Scientist: Which surface does this nanobody cover on its target, a DUF1858 domain-containing protein from Thermotogota?

The target sequence is MRKVIEKIREDTTLKEIMEAHERLERALRKYGFDTCCAKMESLKDACKKKGLDVEKVLEDLNRIVEEINEEERIIREIESQFL

The starting nanobody is QVQLVESGGGLVQPGRSLRLSCAASGYTLSKNAMAWYRQAPGKQRELVASITPLGYIFYADSVKGRFTISRDNGKNTVYLQMNSLKPEDTAVYYCNVVGKNYWGQGTQVTVSS

Predicted structure:
């Protein structure tokens, strides 16, 4: 079973975000964050370097977290119909 | 008012293909899990295929490898491609929003020589 993904905070590292789920990794790449060499950097610091509003980025990433968690709930519901 | 309309059923010979469509009005399909069910005379309704918002797909063993579920969010429509049809696939096919009580009227599929 996959674990529920916790809400992303401004002090969450890029490593933590990208390792939580592939859709979150893709979202980081879409913003152009350095997920190779600076992955221990906090989201806040990474946003500052890019000139991005950390609150807007958090909103987008946490929308993705909510979609992932709801997806897992739905999969469990569907699978229960086969057992 | 929510409406789901299935179409694409018919009478076909074994080994042929049909494509079912489920068009929705009054409800957005893209953020919901959608499923196809079927019910043959005298039998209980059974889950055939489902697709989740993020694209996880589930098939009943009896149709796996022959049927393909898909969706077109731009058309607010879900499809069931049914290949290599068998007489055992004869049923009324329904689409449904998983976890909601929104059902269409169904479309008849009859596979007979």
């Amino acid at each position: 079973m996959r674990k529920v993904i916790e809400k992303i905070r401004e002090d969450t590292t890029l490593k933590e975000i990208m390792e939580a789920h592939e859709r979150l990794e893709r979202a980081l790449r879409k913003y152009g964050f350095d997920t190779c060499c600076a992955k221990m950097e906090s989201l806040k610091d990474a946003c500052k370097k890019k000139g991005l509003d950390v609150e807007k980025v958090l909103e987008d990433l946490n929308r993705i977290v909510e979609e992932i968690n709801e997806e897992e709930r739905i999969i469990r519901e569907i699978e229960s119909q086969f057992l | 008012q929510v409406q789901l309309v299935e179409s694409g059923g018919g009478l076909v010979q074994p080994g042929r293909s049909l494509r079912l469509s489920c068009a929705a009005s009054g409800y957005t399909l893209s953020k919901n899990a959608m499923a196809w069910y079927r019910q043959a005379p005298g039998k209980q309704r059974e889950l055939v295929a489902s697709i989740t918002p993020l694209g996880y797909i589930f098939y009943a063993d009896s149709v796996k490898g022959r049927f393909t579920i898909s969706r077109d969010n731009g058309k607010n429509t879900v499809y069931l491609q049914m290949n290599s049809l068998k007489p055992e696939d004869t049923a009324v096919y329904y689409c449904n929003v998983v976890g909601k009580n929104y059902w269409g009227q169904g479309t008849q599929v009859t596979v007979s020589s």

Colleague: Mainly a helical stretch near the C-terminus, where glutamates flank isoleucines and a phenylalanine. The structures are computed, and so is every verdict on binding; nothing is measured. Numbering runs sequentially along each chain, with no antibody scheme.

Scientist: What does S50T+P53Q+Y56F do in the binder's CDR2?

Colleague: It is predicted to bind far worse. Originally Ser50, Pro53 and Tyr56 rest against the target's Ile78, Ile74 and Ile75, respectively. The mutant has no reliable placement, and no single replacement can be blamed.

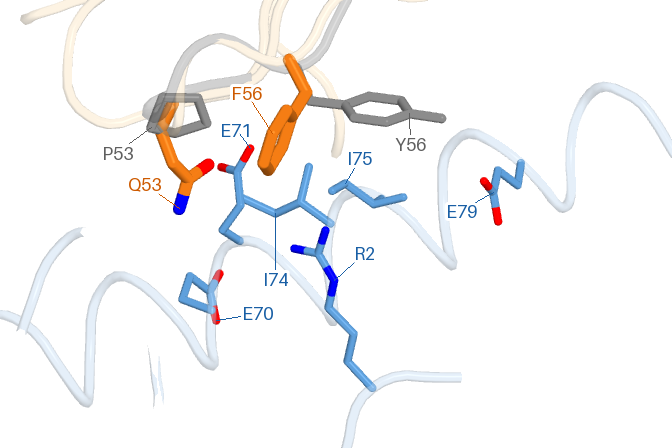
Y56F and P53Q, laid onto the earlier pose near target Glu71, Ile74 and Ile75, with old side chains gray, new ones orange and target residues blue. The close-ups each come from a single predicted structure, whose polar contacts are dashed; the text counts only contacts that most of the models share.

Scientist: And P53T alone?

Colleague: A large predicted loss. Pro53 meets the target's Ile74, whereas the threonine mutant has no dependable pose. Proline's nonpolar ring and backbone constraint may both help here.

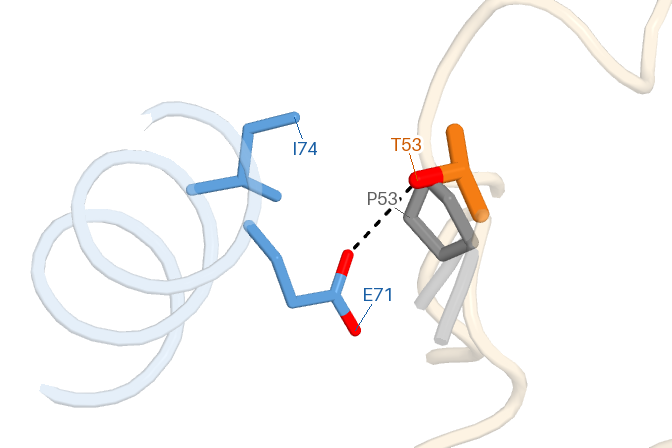
P53T beside target Glu71 and Ile74.

Scientist: What about L54Y, next along the loop?

Colleague: Predicted binding is much worse. Leu54 lies against the target's Arg23 and Glu71, and its backbone hydrogen-bonds to Glu71. With tyrosine the placement becomes uncertain; perhaps this loop cannot accommodate the larger, hydroxyl-bearing ring.

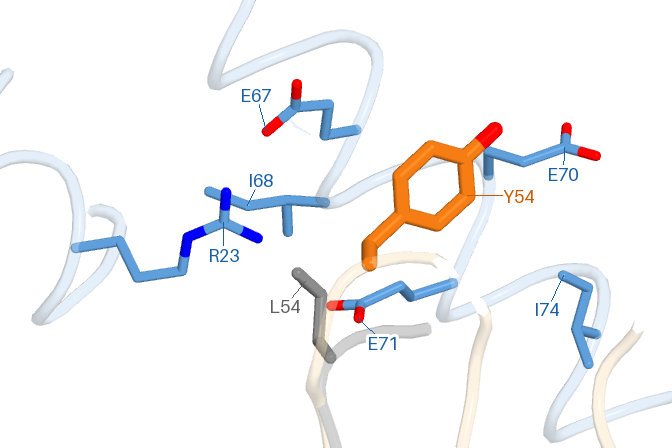
L54Y near target Arg23, Glu67, Ile68 and Glu71.

Scientist: How does F58I, also in CDR2, fare?

Colleague: It is predicted to bind better and becomes the incumbent, the design to beat. Phe58 touches the target's Ile78, Glu79 and Phe82. Isoleucine keeps the hydrophobic partners and drops Glu79, while Val98 in the binder's CDR3 gains Ile78. The smaller side chain may let the surfaces sit closer.

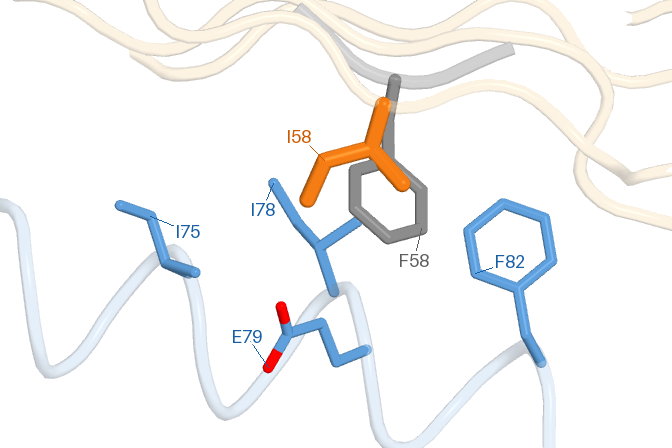
F58I beside target Ile78, Glu79 and Phe82.

Scientist: From there, L54F+I58L+G99E?

Colleague: The predicted loss is large, with no trustworthy pose. The replacements alter the binder's contacts with target Arg23, Glu71, Ile78 and Phe82. They also put an acid at CDR3's Gly99, which grazes the target's Glu77, so repulsion could contribute.

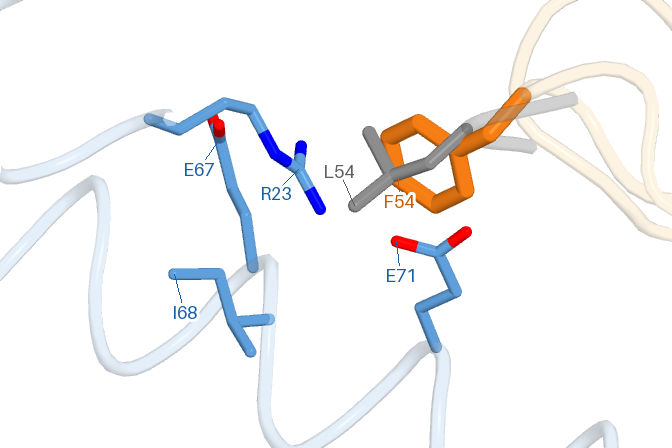
L54F near target Arg23, Glu67, Ile68 and Glu71.

Scientist: What if L54F comes by itself?

Colleague: It is predicted to bind worse. Leucine's contacts with target Arg23 and Glu71 give way to an uncertain placement. As with tyrosine, a ring seems to fit poorly in the loop as it stands.

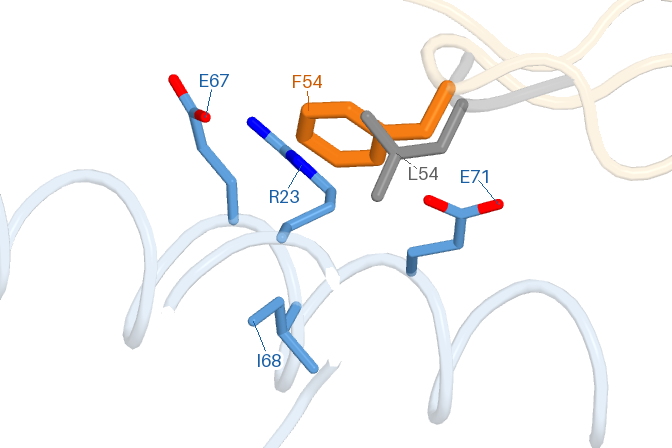
L54F with target Arg23, Glu67, Ile68 and Glu71.

Scientist: And T52Y+Y56K+V98P?

Colleague: That mutant is expected to bind far worse and cannot be placed reliably. In the incumbent, Thr52 hydrogen-bonds to the target's Glu71 and touches Ile74, Tyr56 meets Ile75, and Val98 meets Glu77 and Ile78. Disturbing any of these could be responsible.

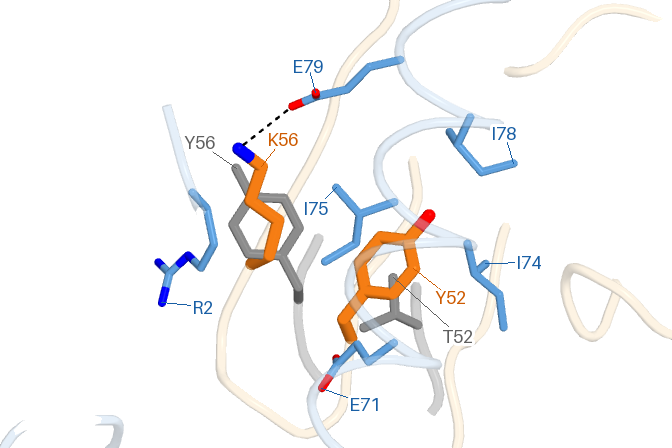
T52Y and Y56K near target Glu71, Ile74 and Ile75.

Scientist: What comes of Y56N+Y59I?

Colleague: Predicted binding is essentially unchanged, so the incumbent stays. Asn56 keeps tyrosine's contact with the target's Ile75 and adds a hydrogen bond to Glu71, but the binder's Thr52 loses Ile74. These may cancel. Binder position 59 only brushes the target's Phe82 either way.

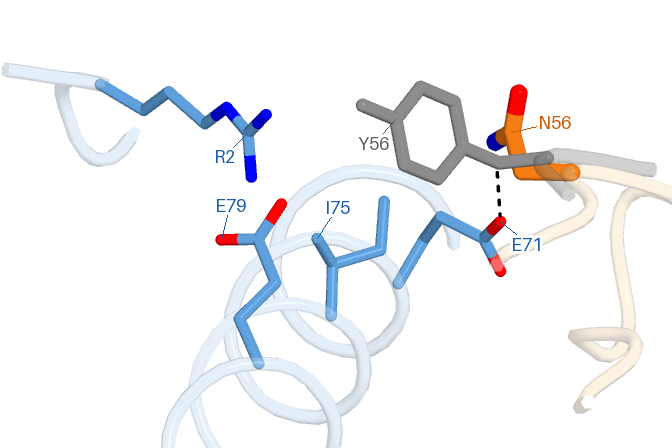
Y56N near target Glu71 and Ile75.

Scientist: How about P53I+I58V+V98P?

Colleague: A large predicted loss, without a credible pose. Pro53, Ile58 and Val98 cover the target's Ile74, Glu77, Ile78 and Phe82 between them. The replacements are all nonpolar, so shape or backbone geometry may be at fault.

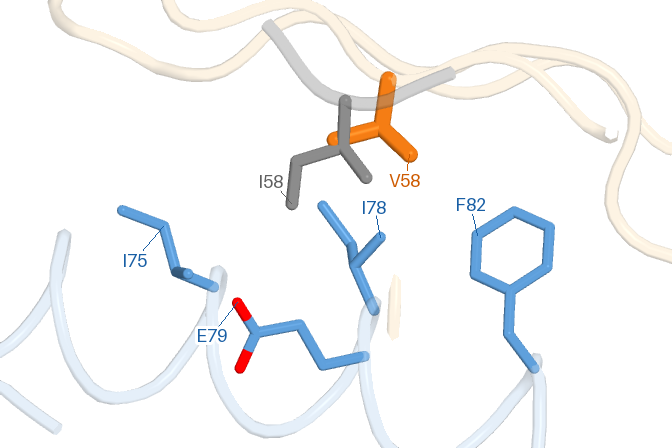
I58V beside target Ile78 and Phe82.

Scientist: And P53L+L54F+I57L, all in CDR2?

Colleague: This is a predicted gain, and all three carry forward. Leu53 trades proline's contact with target Ile74 for Glu70 and a backbone hydrogen bond to Glu71. Phe54 keeps leucine's contacts and also reaches target Glu67 and Ile68. Binder position 57 has no lasting contact before or after. Ala33 in CDR1 picks up the target's Ile74, while the binder's Thr52 loses it and Tyr56 loses Ile75. Since L54F alone is a predicted loss, its neighbors evidently matter; removing proline may free the loop to seat the ring.

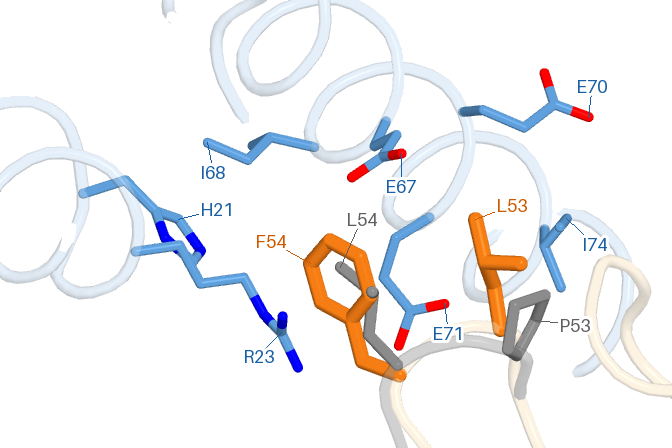
L54F and P53L near target Arg23, Glu67, Ile68, Glu70 and Glu71.

Scientist: What does L53S do to that incumbent?

Colleague: It is predicted to bind much worse. Serine loses leucine's contacts with target Glu70 and Glu71, and the pose shifts. The binder's Phe54 now meets target Ile74 and Ile75, and Tyr56 regains Ile75. But Ala33 loses Ile74, Ser50 loses Ile78, and Thr52 loses its hydrogen bond to Glu71. Leucine's bulk probably helps hold the loop in register.

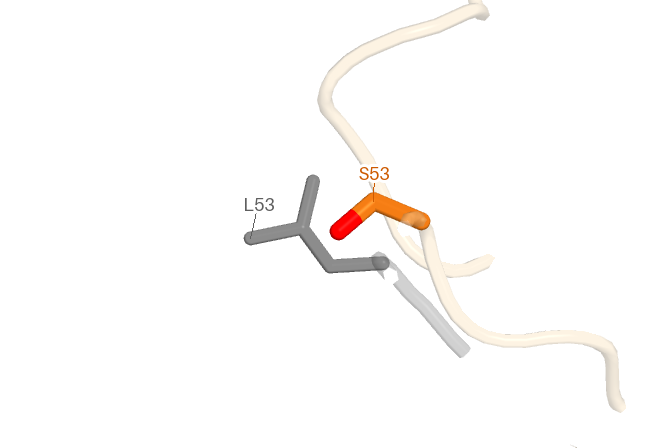
L53S, with the old binder laid onto the new pose and no target residue close enough to draw.

Scientist: And G55D+Y56N, in the same loop?

Colleague: The pair is predicted to bind better and becomes the incumbent. Tyr56 only skims the target's Glu22 and Glu71, whereas Asn56 hydrogen-bonds to Glu71, a good match of amide and carboxylate. The binder's Thr52 also recovers target Ile74. Asp55, like the glycine, makes no steady contact, but it could shape the loop, so asparagine cannot take sole credit.

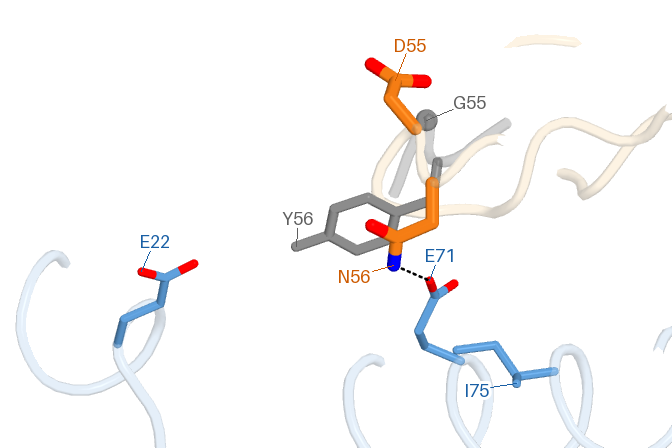
Y56N and G55D near target Glu22, Glu71 and Ile75.

Scientist: What about A33F+I58F+G99A, across all three CDRs?

Colleague: Predicted binding falls sharply, and no pose is dependable. Ala33 sits against the target's Ile74, Ile58 against Ile78 and Phe82, and Gly99 just beside Glu77 and Gln81. Every replacement adds bulk, so crowding is plausible, and one undoes the earlier predicted gain at position 58.

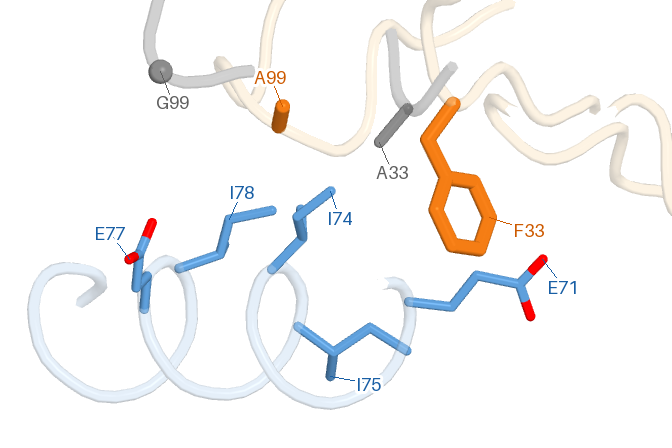
A33F and G99A near target Ile74, Glu77 and Ile78.

Scientist: How does L53H compare?

Colleague: It brings a large predicted loss. The incumbent's Leu53 now spans the target's Glu70, Glu71 and Ile74; histidine touches and hydrogen-bonds to Glu71 only. The binder's Ala33 and Thr52 lose Ile74 too, though Ile58 gains Ile75. A polar bond apparently cannot make up for uncovering Ile74.

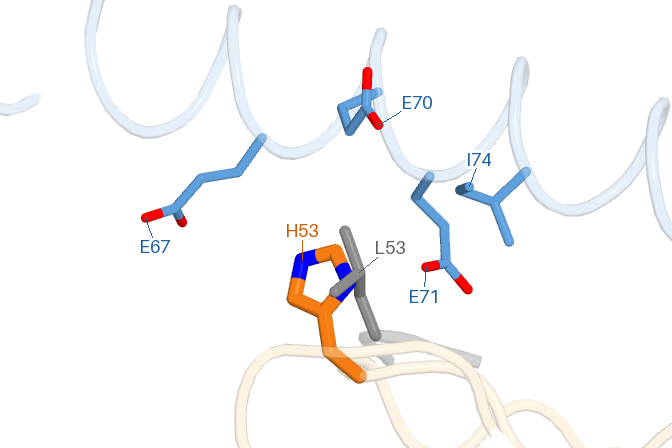
L53H near target Glu70, Glu71 and Ile74.

Scientist: And F54D?

Colleague: The mutant is predicted to bind far worse and has no reliable placement. Phe54 lies against the target's Arg23, Glu67, Ile68 and Glu71. Aspartate might pair with arginine, but it probably sacrifices too much nonpolar surface and is repelled by the glutamates.

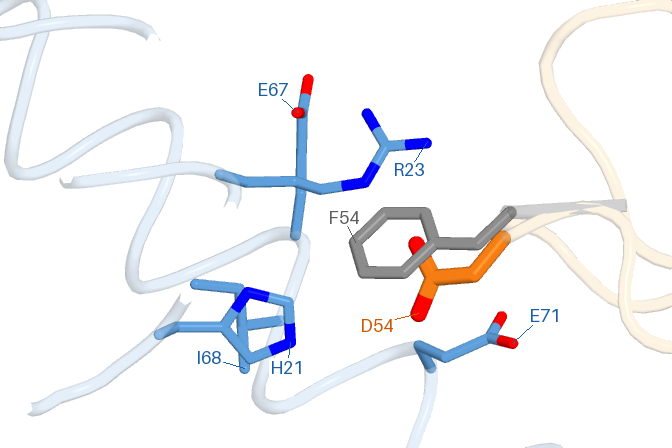
F54D, laid onto the earlier pose near target Arg23, Glu67, Ile68 and Glu71.

Scientist: What happens with F54L+N56Y?

Colleague: Restoring those starting residues gives a large predicted loss. Leu54 keeps the target's Glu71, backbone bond included, but loses Arg23, Glu67 and Ile68. Tyr56 exchanges the hydrogen bond to Glu71 for contact with Ile75, and the binder's framework Leu47 gains Ile78. The lost contacts likely outweigh the new ones, though the replacements' shares cannot be separated.

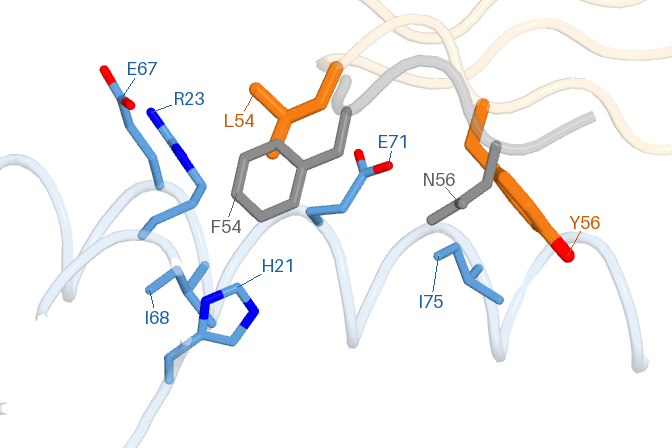
F54L and N56Y near target Arg23, Glu67, Ile68, Glu71 and Ile75.

Scientist: Which design is best overall?

Colleague: The one carrying P53L+L54F+G55D+Y56N+I57L+F58I. It is predicted to bind far better than the start, with moderate confidence in its modelled interface.

Its sequence is QVQLVESGGGLVQPGRSLRLSCAASGYTLSKNAMAWYRQAPGKQRELVASITLFDNLIYADSVKGRFTISRDNGKNTVYLQMNSLKPEDTAVYYCNVVGKNYWGQGTQVTVSS

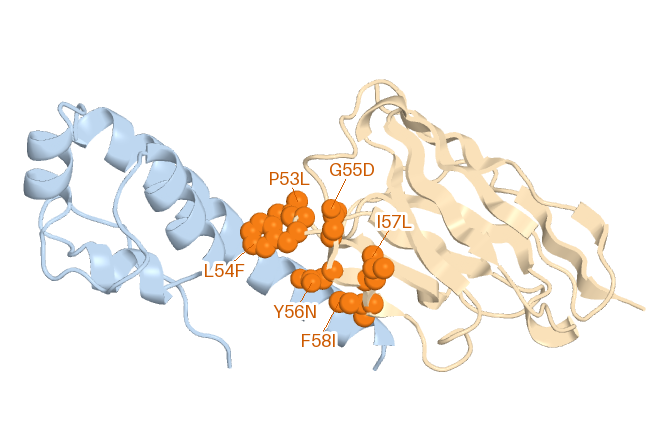
The final complex, with the target pale blue, the binder pale orange and side chains that differ from the start as orange spheres.

Scientist: So what does this target want from a binder?

Colleague: The predictions favor hydrogen bonds to the target's Glu71, from binder Thr52, Asn56 and the backbone at 53 and 54, surrounded by well-fitted nonpolar side chains. Leu53, Thr52 and the small Ala33 cover target Ile74. Phe54 reaches target Arg23, Glu67 and Ile68, but is favored only with the remodelled loop. Further along, Ile58, Ser50 and Val98 meet target Ile78, while Ile58 and framework Leu47 and Ala60 meet Phe82. Framework Tyr37 hydrogen-bonds to the target's Gln81.

The predictions disfavor polar side chains at binder position 53, an acid at 54, a ring at 54 beside Pro53, and phenylalanine in place of Ile58. Added bulk at 33, 52 or 99 is suspect too, though it appears only alongside other replacements.